Predicted effects of mutations in a minibinder against an LTXXQ motif family protein

Target, LTXXQ motif family protein from Dyadobacter (possibly one domain of it): MRFFAIAIFAFFVGMHQAQAQNFKAELKKLDSEIKAAYKNKKLTELEYSKLQREQDVILAAIEKAQADDIVTPDEKNKIHSKIVRSKKRLAKYKTNREVY
Starting minibinder, 64 residues: SFAERERRFRRKLRAVAREYAGEVPSMSDDQIVDLADARLGRETEMVTDDEEIDLFRAVAAEAQ

Co-folded model of the target and the binder:
């Protein structure tokens, strides 16, 4: 019984830490995609600069949420929304070469 | 300077919010971002995110 309760607590703690690490991993993957798109000349200098600024903002949001040891549902939703928005921008910039 | 470009971006963002004020109450955050990016995104290094969305909604509400 005691070992089962300890495992449940460790599981919940592990789930919260895994969620924060999932955001950082997702952001790192997105950062790699941004850099690849820039290297392949699919982004203008301005577009690359905008995405880089956005990456810094998202990382700061993740680190702020982690400072509490627990990422709240509201912080999770905001971080997720920022990452999704950044992915949409990258996709648009990669295909919007004639953005006039 | 960056501060001047930021002021110009926010001024233009407020102008767009006033123009669309009647529609803003029915717009999602993503729709606001898409509109702002379409109207302003090619002219500036600034991105539309949570603070800009809040400003957009506040200005639209005042214009109503």

The site lies on target helices and is rich in positive charge: Lys50, Arg53, Lys82, Arg85, Arg89 and Lys92. Among these sit the acids Glu47 and Glu54, and the less polar Leu46, Val57 and Tyr93. The starting binder met this surface with Asp37 on its second helix, paired with target Arg89, and with Asp49 and Asp50 at the start of its fourth helix, both paired with target Lys82 and Arg85. Phe2 lay against target Arg53, Val33 against Arg85, and Val47 against Lys50. The backbones of Gly41 and Thr48 hydrogen-bonded to target Lys50 and Arg89.

Structures and outcomes alike are model predictions, not laboratory measurements, and whether any of these designs binds is unknown. Each candidate was compared with the parent, meaning the best design so far.

1. The first candidate carried p.Phe2Leu + p.Asp49Gln. In the parent, Phe2 on helix 1 packed against target Arg53, while Asp49 on helix 4 lay along target Lys82 and formed salt bridges with Lys82 and Arg85. Together the mutations were expected to hurt, and the parent was kept. The model no longer placed the binder with confidence, so there were no new contacts to read. Glutamine has no charge to offer two basic residues, which may be part of the reason, but the pair leaves the two effects unseparated.

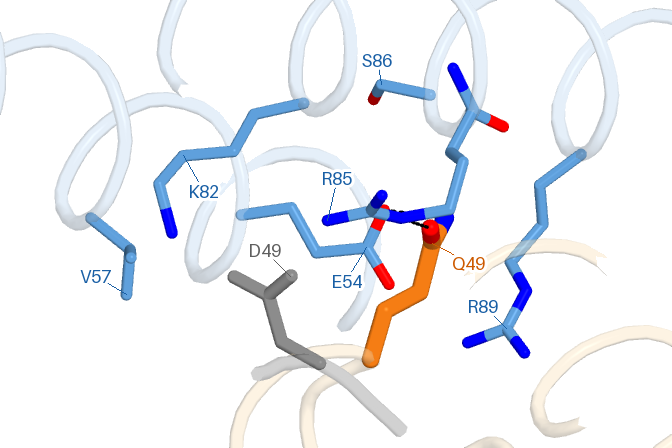
Close-up of p.Asp49Gln, with the old side chain in gray, the new one in orange and target residues Glu54, Val57, Lys82, Arg85, Ser86 and Arg89 in blue. Dashes in these pictures mark polar contacts in a single prediction; the discussion ignores those that don't recur across predictions.

2. Next came p.Met46Tyr + p.Thr48Trp. Met46, at the end of helix 3, made only slight contact with target Lys50; Thr48, in the following loop, hydrogen-bonded through its backbone to target Arg89. This candidate was expected to hurt badly, so the parent stayed. Again no reliable placement emerged. Two bulky aromatic rings may be hard to fit into this short stretch, though which one did the harm cannot be told.

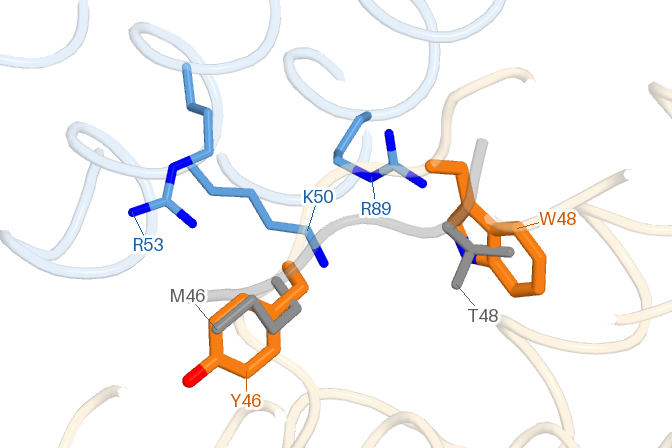
Close-up of p.Met46Tyr + p.Thr48Trp, with target residues Lys50, Arg53 and Arg89.

3. The single mutation p.Asp37Ser changed a helix 2 residue whose carboxylate formed a salt bridge with target Arg89. It was expected to hurt, and the parent was retained. The model lost confidence in the pose. Serine is polar but uncharged, so loss of the ionic pair with Arg89 is the likely reason.

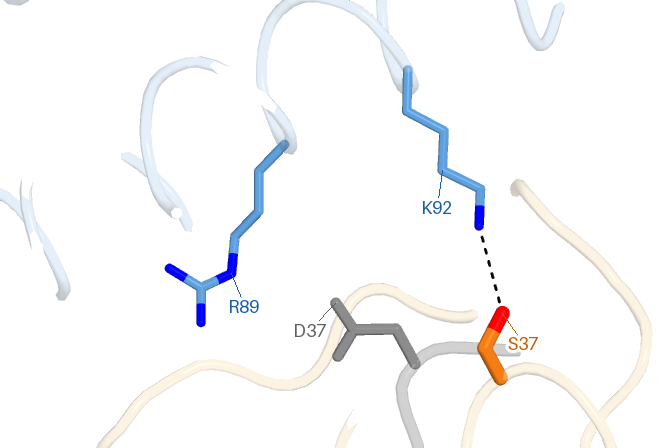
Close-up of p.Asp37Ser, with target residues Arg89 and Lys92.

4. In p.Arg42Met, the mutated residue sat at the start of helix 3, where the arginine only grazed target Leu46. The swap was expected to make little difference, and the parent was not replaced. Methionine grazed Leu46 in the same way. With so little contact before or after, a neutral result is unsurprising.

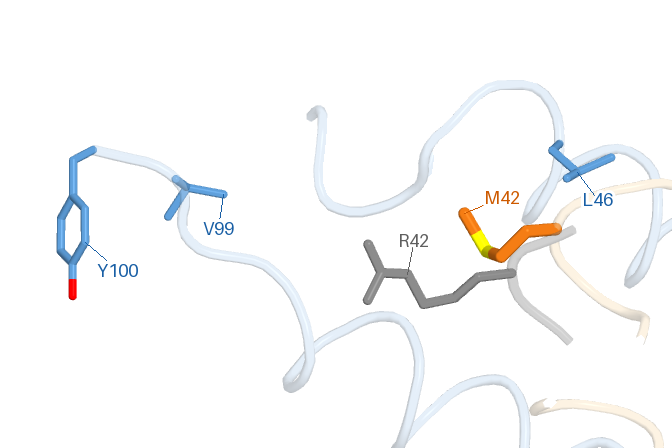
Close-up of p.Arg42Met, with target residues Leu46, Val99 and Tyr100.

5. The mutation p.Arg14Leu fell on helix 1, at a residue with no steady contact to the target. It was expected to help, and this candidate became the new parent. Leu14 did not touch the target either, but the pose shifted. Binder Glu45 now packed against target Leu46 and Lys50, and the Val47 backbone hydrogen-bonded to Lys50; in exchange, Val47's side-chain packing on Lys50 and the Asp49 salt bridge with Lys82 were lost. These mixed changes do not explain the gain.

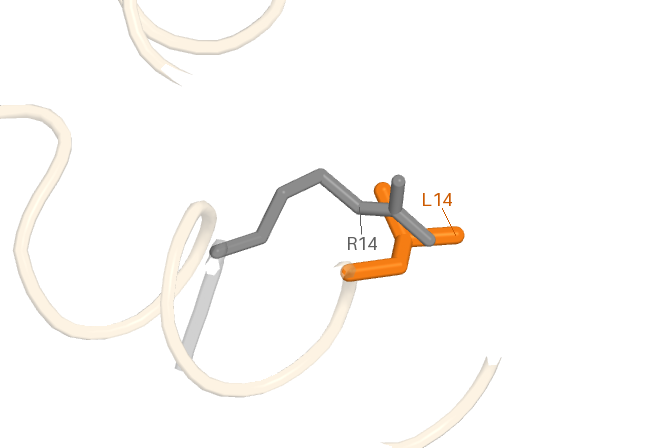
Close-up of p.Arg14Leu, with no target residue close enough to be drawn.

6. Position 42 was then revisited with p.Arg42Glu. In the shifted pose of the new parent, Arg42 formed a salt bridge with target Glu47. The mutation was expected to hurt, and the parent was kept. Glu42 only brushed target Leu46, and Glu45 lost its packing on Leu46 and Lys50. Asp30 exchanged its salt bridge with Arg85 for one with Lys88, while Asp50 gained one with Arg85. The likely reason is charge: a glutamate cannot pair with target Glu47 and would tend to repel it.

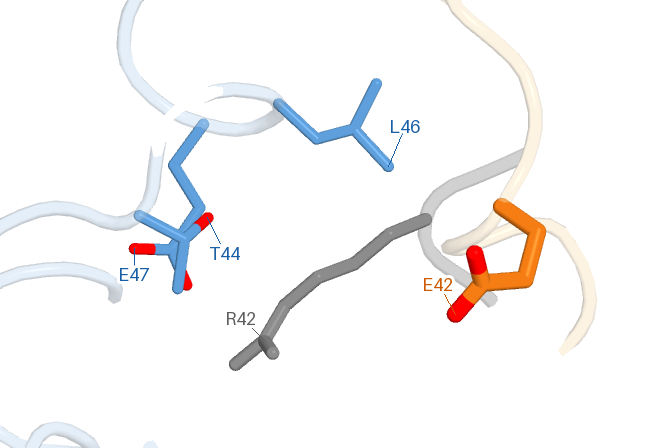
Close-up of p.Arg42Glu, with target residues Thr44, Leu46 and Glu47.

7. The next candidate, p.Glu45Ala, trimmed a helix 3 side chain that packed against target Leu46 and Lys50. It was expected to help, and it became the parent. Ala45 still packed on both residues, and the backbones of Ala45 and Met46 each gained a hydrogen bond to target Arg53. Glu45 had formed no salt bridge with Lys50, so its charge was probably not earning much here.

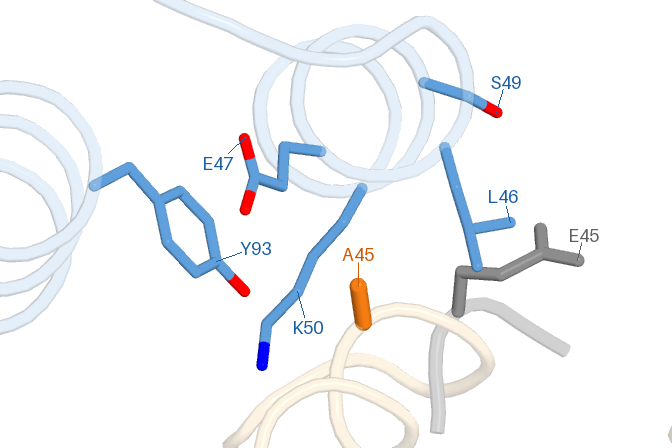
Close-up of p.Glu45Ala, with target residues Leu46, Glu47, Ser49, Lys50 and Tyr93.

8. With p.Leu55Thr, the change moved to helix 4, at a residue without steady target contact. It was expected to hurt badly, and the parent stayed in place. No dependable pose remained. Since Leu55 did not touch the target, its role is more likely internal: threonine is smaller and more polar, and may support the binder's own packing less well.

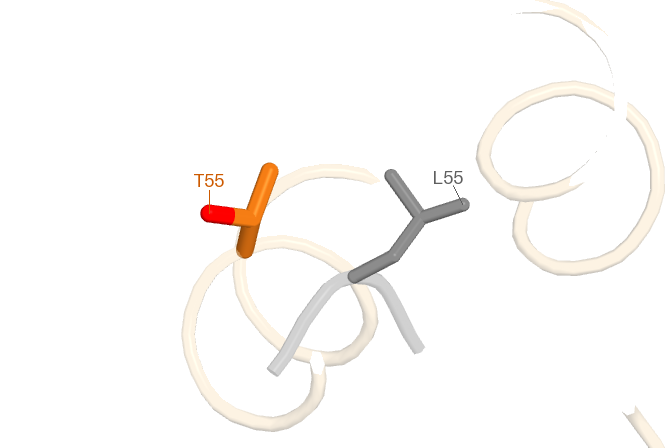
Close-up of p.Leu55Thr, with no target residue close enough to be drawn.

9. The pair p.Glu6Leu + p.Ala38Arg altered helix 1 and helix 2, at two positions that did not steadily touch the target. Together they were expected to hurt, so the parent was retained. Neither new side chain reached the target, yet the pose moved. Phe2 packed on target Arg53, Asp37 paired with Lys50, and Ala45 packed on Ser49 rather than Leu46. The backbone hydrogen bonds from Met46 to Arg53 and from Val47 to Lys50 disappeared. Losing these may have contributed, but the pair does not show which mutation was responsible.

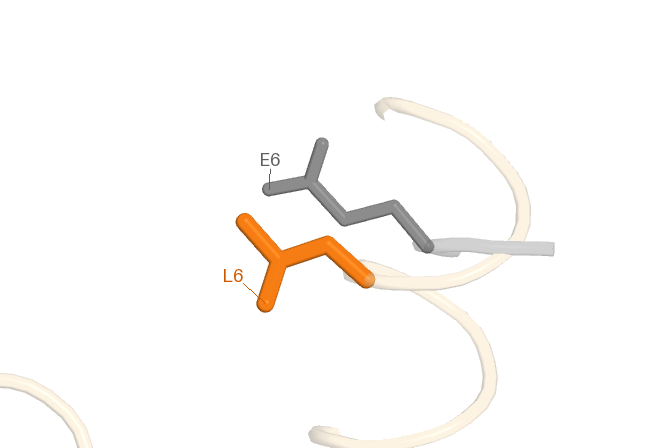
Close-up of p.Glu6Leu, with the old binder laid onto the new pose and no target residue close enough to be drawn.

10. The candidate p.Arg11Glu + p.Leu55Thr combined a charge reversal on helix 1 with the helix 4 mutation already seen alone. Neither original residue made steady target contact. The combination was expected to hurt severely, and the parent was unchanged. No trustworthy pose was found. Leu55Thr alone had done as badly in this same parent, so the pair says little about Arg11Glu.

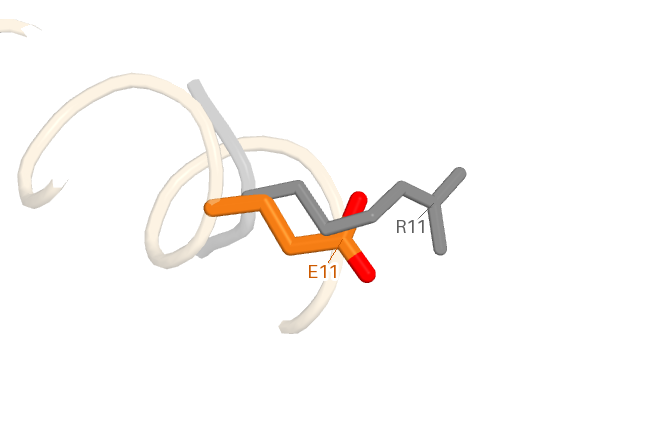
Close-up of p.Arg11Glu, with the variant laid onto the earlier design's pose and no target residue close enough to be drawn.

11. Tested by itself, p.Arg11Glu replaced the same helix 1 arginine, which had no steady contact with the target. On its own it was still expected to be strongly harmful, and the parent was kept. The model again gave no firm placement. With no target contact at this position, the interface offers no explanation.

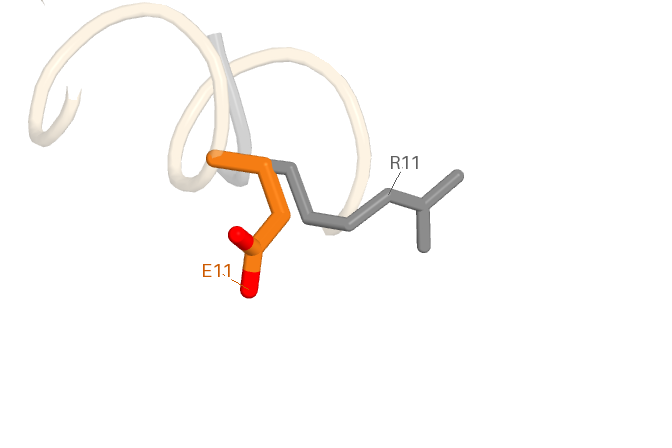
Close-up of p.Arg11Glu alone, with the variant laid onto the earlier design's pose and no target residue close enough to be drawn.

12. The mutations p.Glu6Leu + p.Glu52Thr removed two acids, one on helix 1 and one on helix 4, neither steadily touching the target. The pair was expected to help, and this candidate became the parent. Neither new residue contacted the target, and the Met46 backbone hydrogen bond to Arg53 was lost. The contacts therefore do not account for the improvement, nor can it be assigned to one mutation.

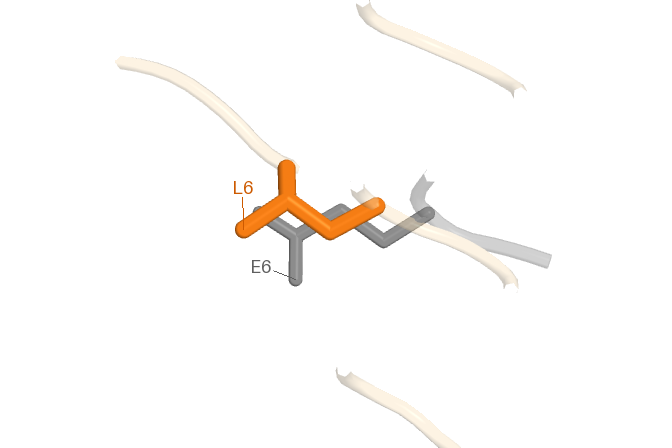
Close-up of p.Glu6Leu, with no target residue close enough to be drawn.

13. The conservative mutation p.Lys12Arg exchanged one basic residue for another on helix 1, away from steady target contact. It was expected to be neutral, leaving the parent as it was. Arg12 made no steady target contact either. The positive charge was preserved, which fits the result.

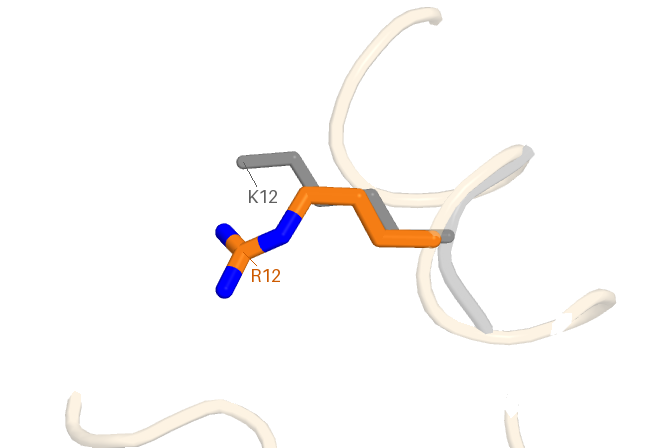
Close-up of p.Lys12Arg, with no target residue close enough to be drawn.

14. Then p.Arg11Glu was tried again, now in a parent carrying Leu6 and Thr52. Arg11 still had no steady target contact. This time the mutation was expected to change little, and the parent was kept. Glu11 did not touch the target. The effect of this charge reversal evidently depends on the rest of the binder, though the contacts do not show how.

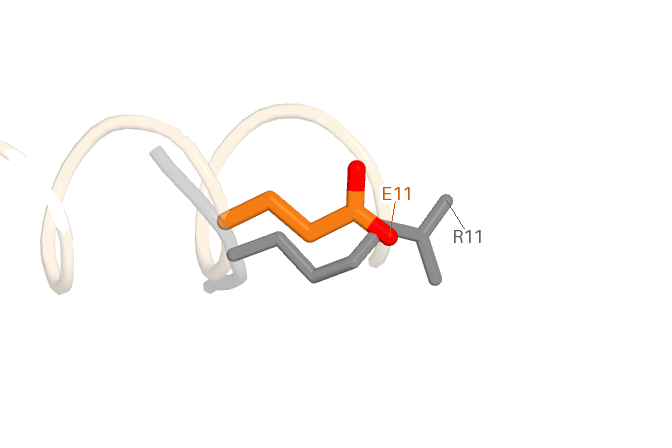
Close-up of p.Arg11Glu in the later parent, with no target residue close enough to be drawn.

15. In p.Ala45Gln, a longer polar side chain replaced the alanine that packed on target Leu46 and Lys50 and hydrogen-bonded through its backbone to Arg53. No real change was expected, and the parent remained. Gln45 kept all those contacts and added packing on Tyr93, while Asp37 lost its salt bridge with Arg89. The gain and the loss may roughly cancel.

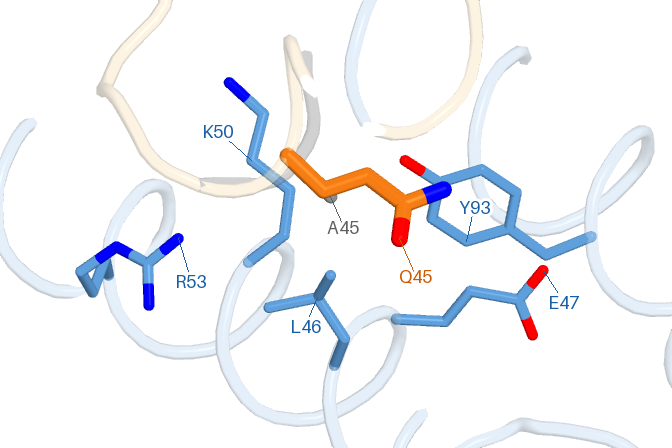
Close-up of p.Ala45Gln, with target residues Leu46, Glu47, Lys50, Arg53 and Tyr93.

16. The candidate p.Asp30Glu + p.Asp50Glu lengthened two acids, Asp30 on helix 2, paired with target Arg85, and Asp50 on helix 4, paired with Lys82. It was expected to hurt, and the parent was retained. Both salt bridges survived. Glu30 also packed on Arg85, Glu50 on Val57, and Thr48 on Arg53. Charge was unchanged, so the extra length may fit less well at one or both positions.

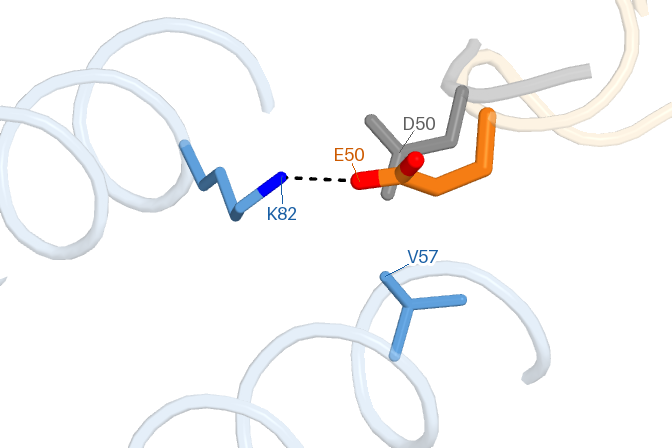
Close-up of p.Asp50Glu, with target residues Val57 and Lys82.

17. Finally, p.Arg11Glu + p.Lys12Arg joined two helix 1 mutations at positions without steady target contact. The pair was expected to be neutral, as each had been alone in this parent, and the parent was not replaced. Neither new side chain reached the target, although Asp34 gained a salt bridge with Lys88. That extra ionic contact brought no predicted benefit.

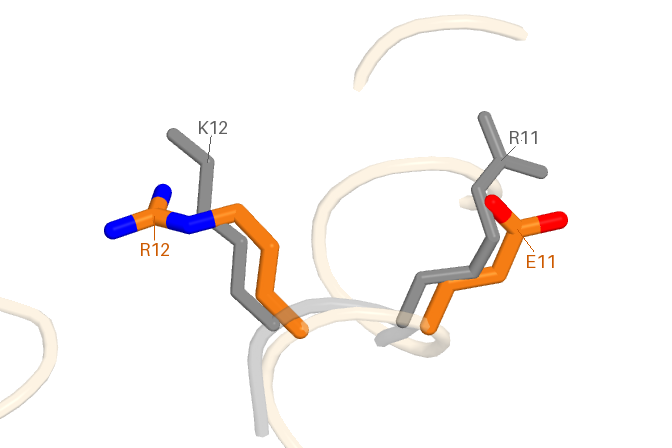
Close-up of p.Arg11Glu + p.Lys12Arg, with no target residue close enough to be drawn.

The best design overall was the candidate from paragraph 12, carrying p.Glu6Leu + p.Arg14Leu + p.Glu45Ala + p.Glu52Thr relative to the start, over which it was predicted to be a large improvement.
Final design: SFAERLRRFRRKLLAVAREYAGEVPSMSDDQIVDLADARLGRETAMVTDDETIDLFRAVAAEAQ

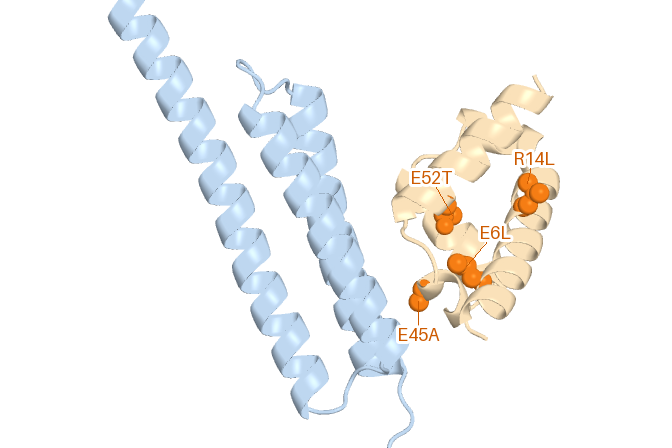
The whole final complex, with the target in pale blue, the binder in pale orange and the side chains that differ from the start as orange spheres.

What this target wants, as far as the predictions go, is acid set against its basic helices. In the final model, Asp30 pairs with target Arg85, Asp37 with Arg89, Asp50 with Lys82, and Asp49 with Lys50, Arg85 and Arg89, despite lying close to the like-charged Glu54. The predictions favor keeping Asp37 over serine, though its contact with Arg89 could be lost without penalty when Gln45 was present. They also favor aspartate over glutamate at 30 and 50 taken together, and caution against removing the charge at 49, which was tested only alongside a change at Phe2.

Around that charged core, position 42 tolerated arginine or methionine but not glutamate, which faces target Glu47; in the final model Arg42 hydrogen-bonds to the backbone of Asn96. Position 45 did better with alanine than with glutamate, and glutamine did as well as alanine, so an uncharged side chain seems to suit the surface around Leu46 and Lys50. Large aromatics at 46 and 48 together are best avoided.

Residues away from the interface mattered too. The predictions favor leucine at 14 and at 55, and the joint change to Leu6 and Thr52, without showing which of those two helps. Arginine or lysine serves equally at 12, while glutamate at 11 was harmful in one parent and neutral in a later one, a reminder to retest such positions as the design changes.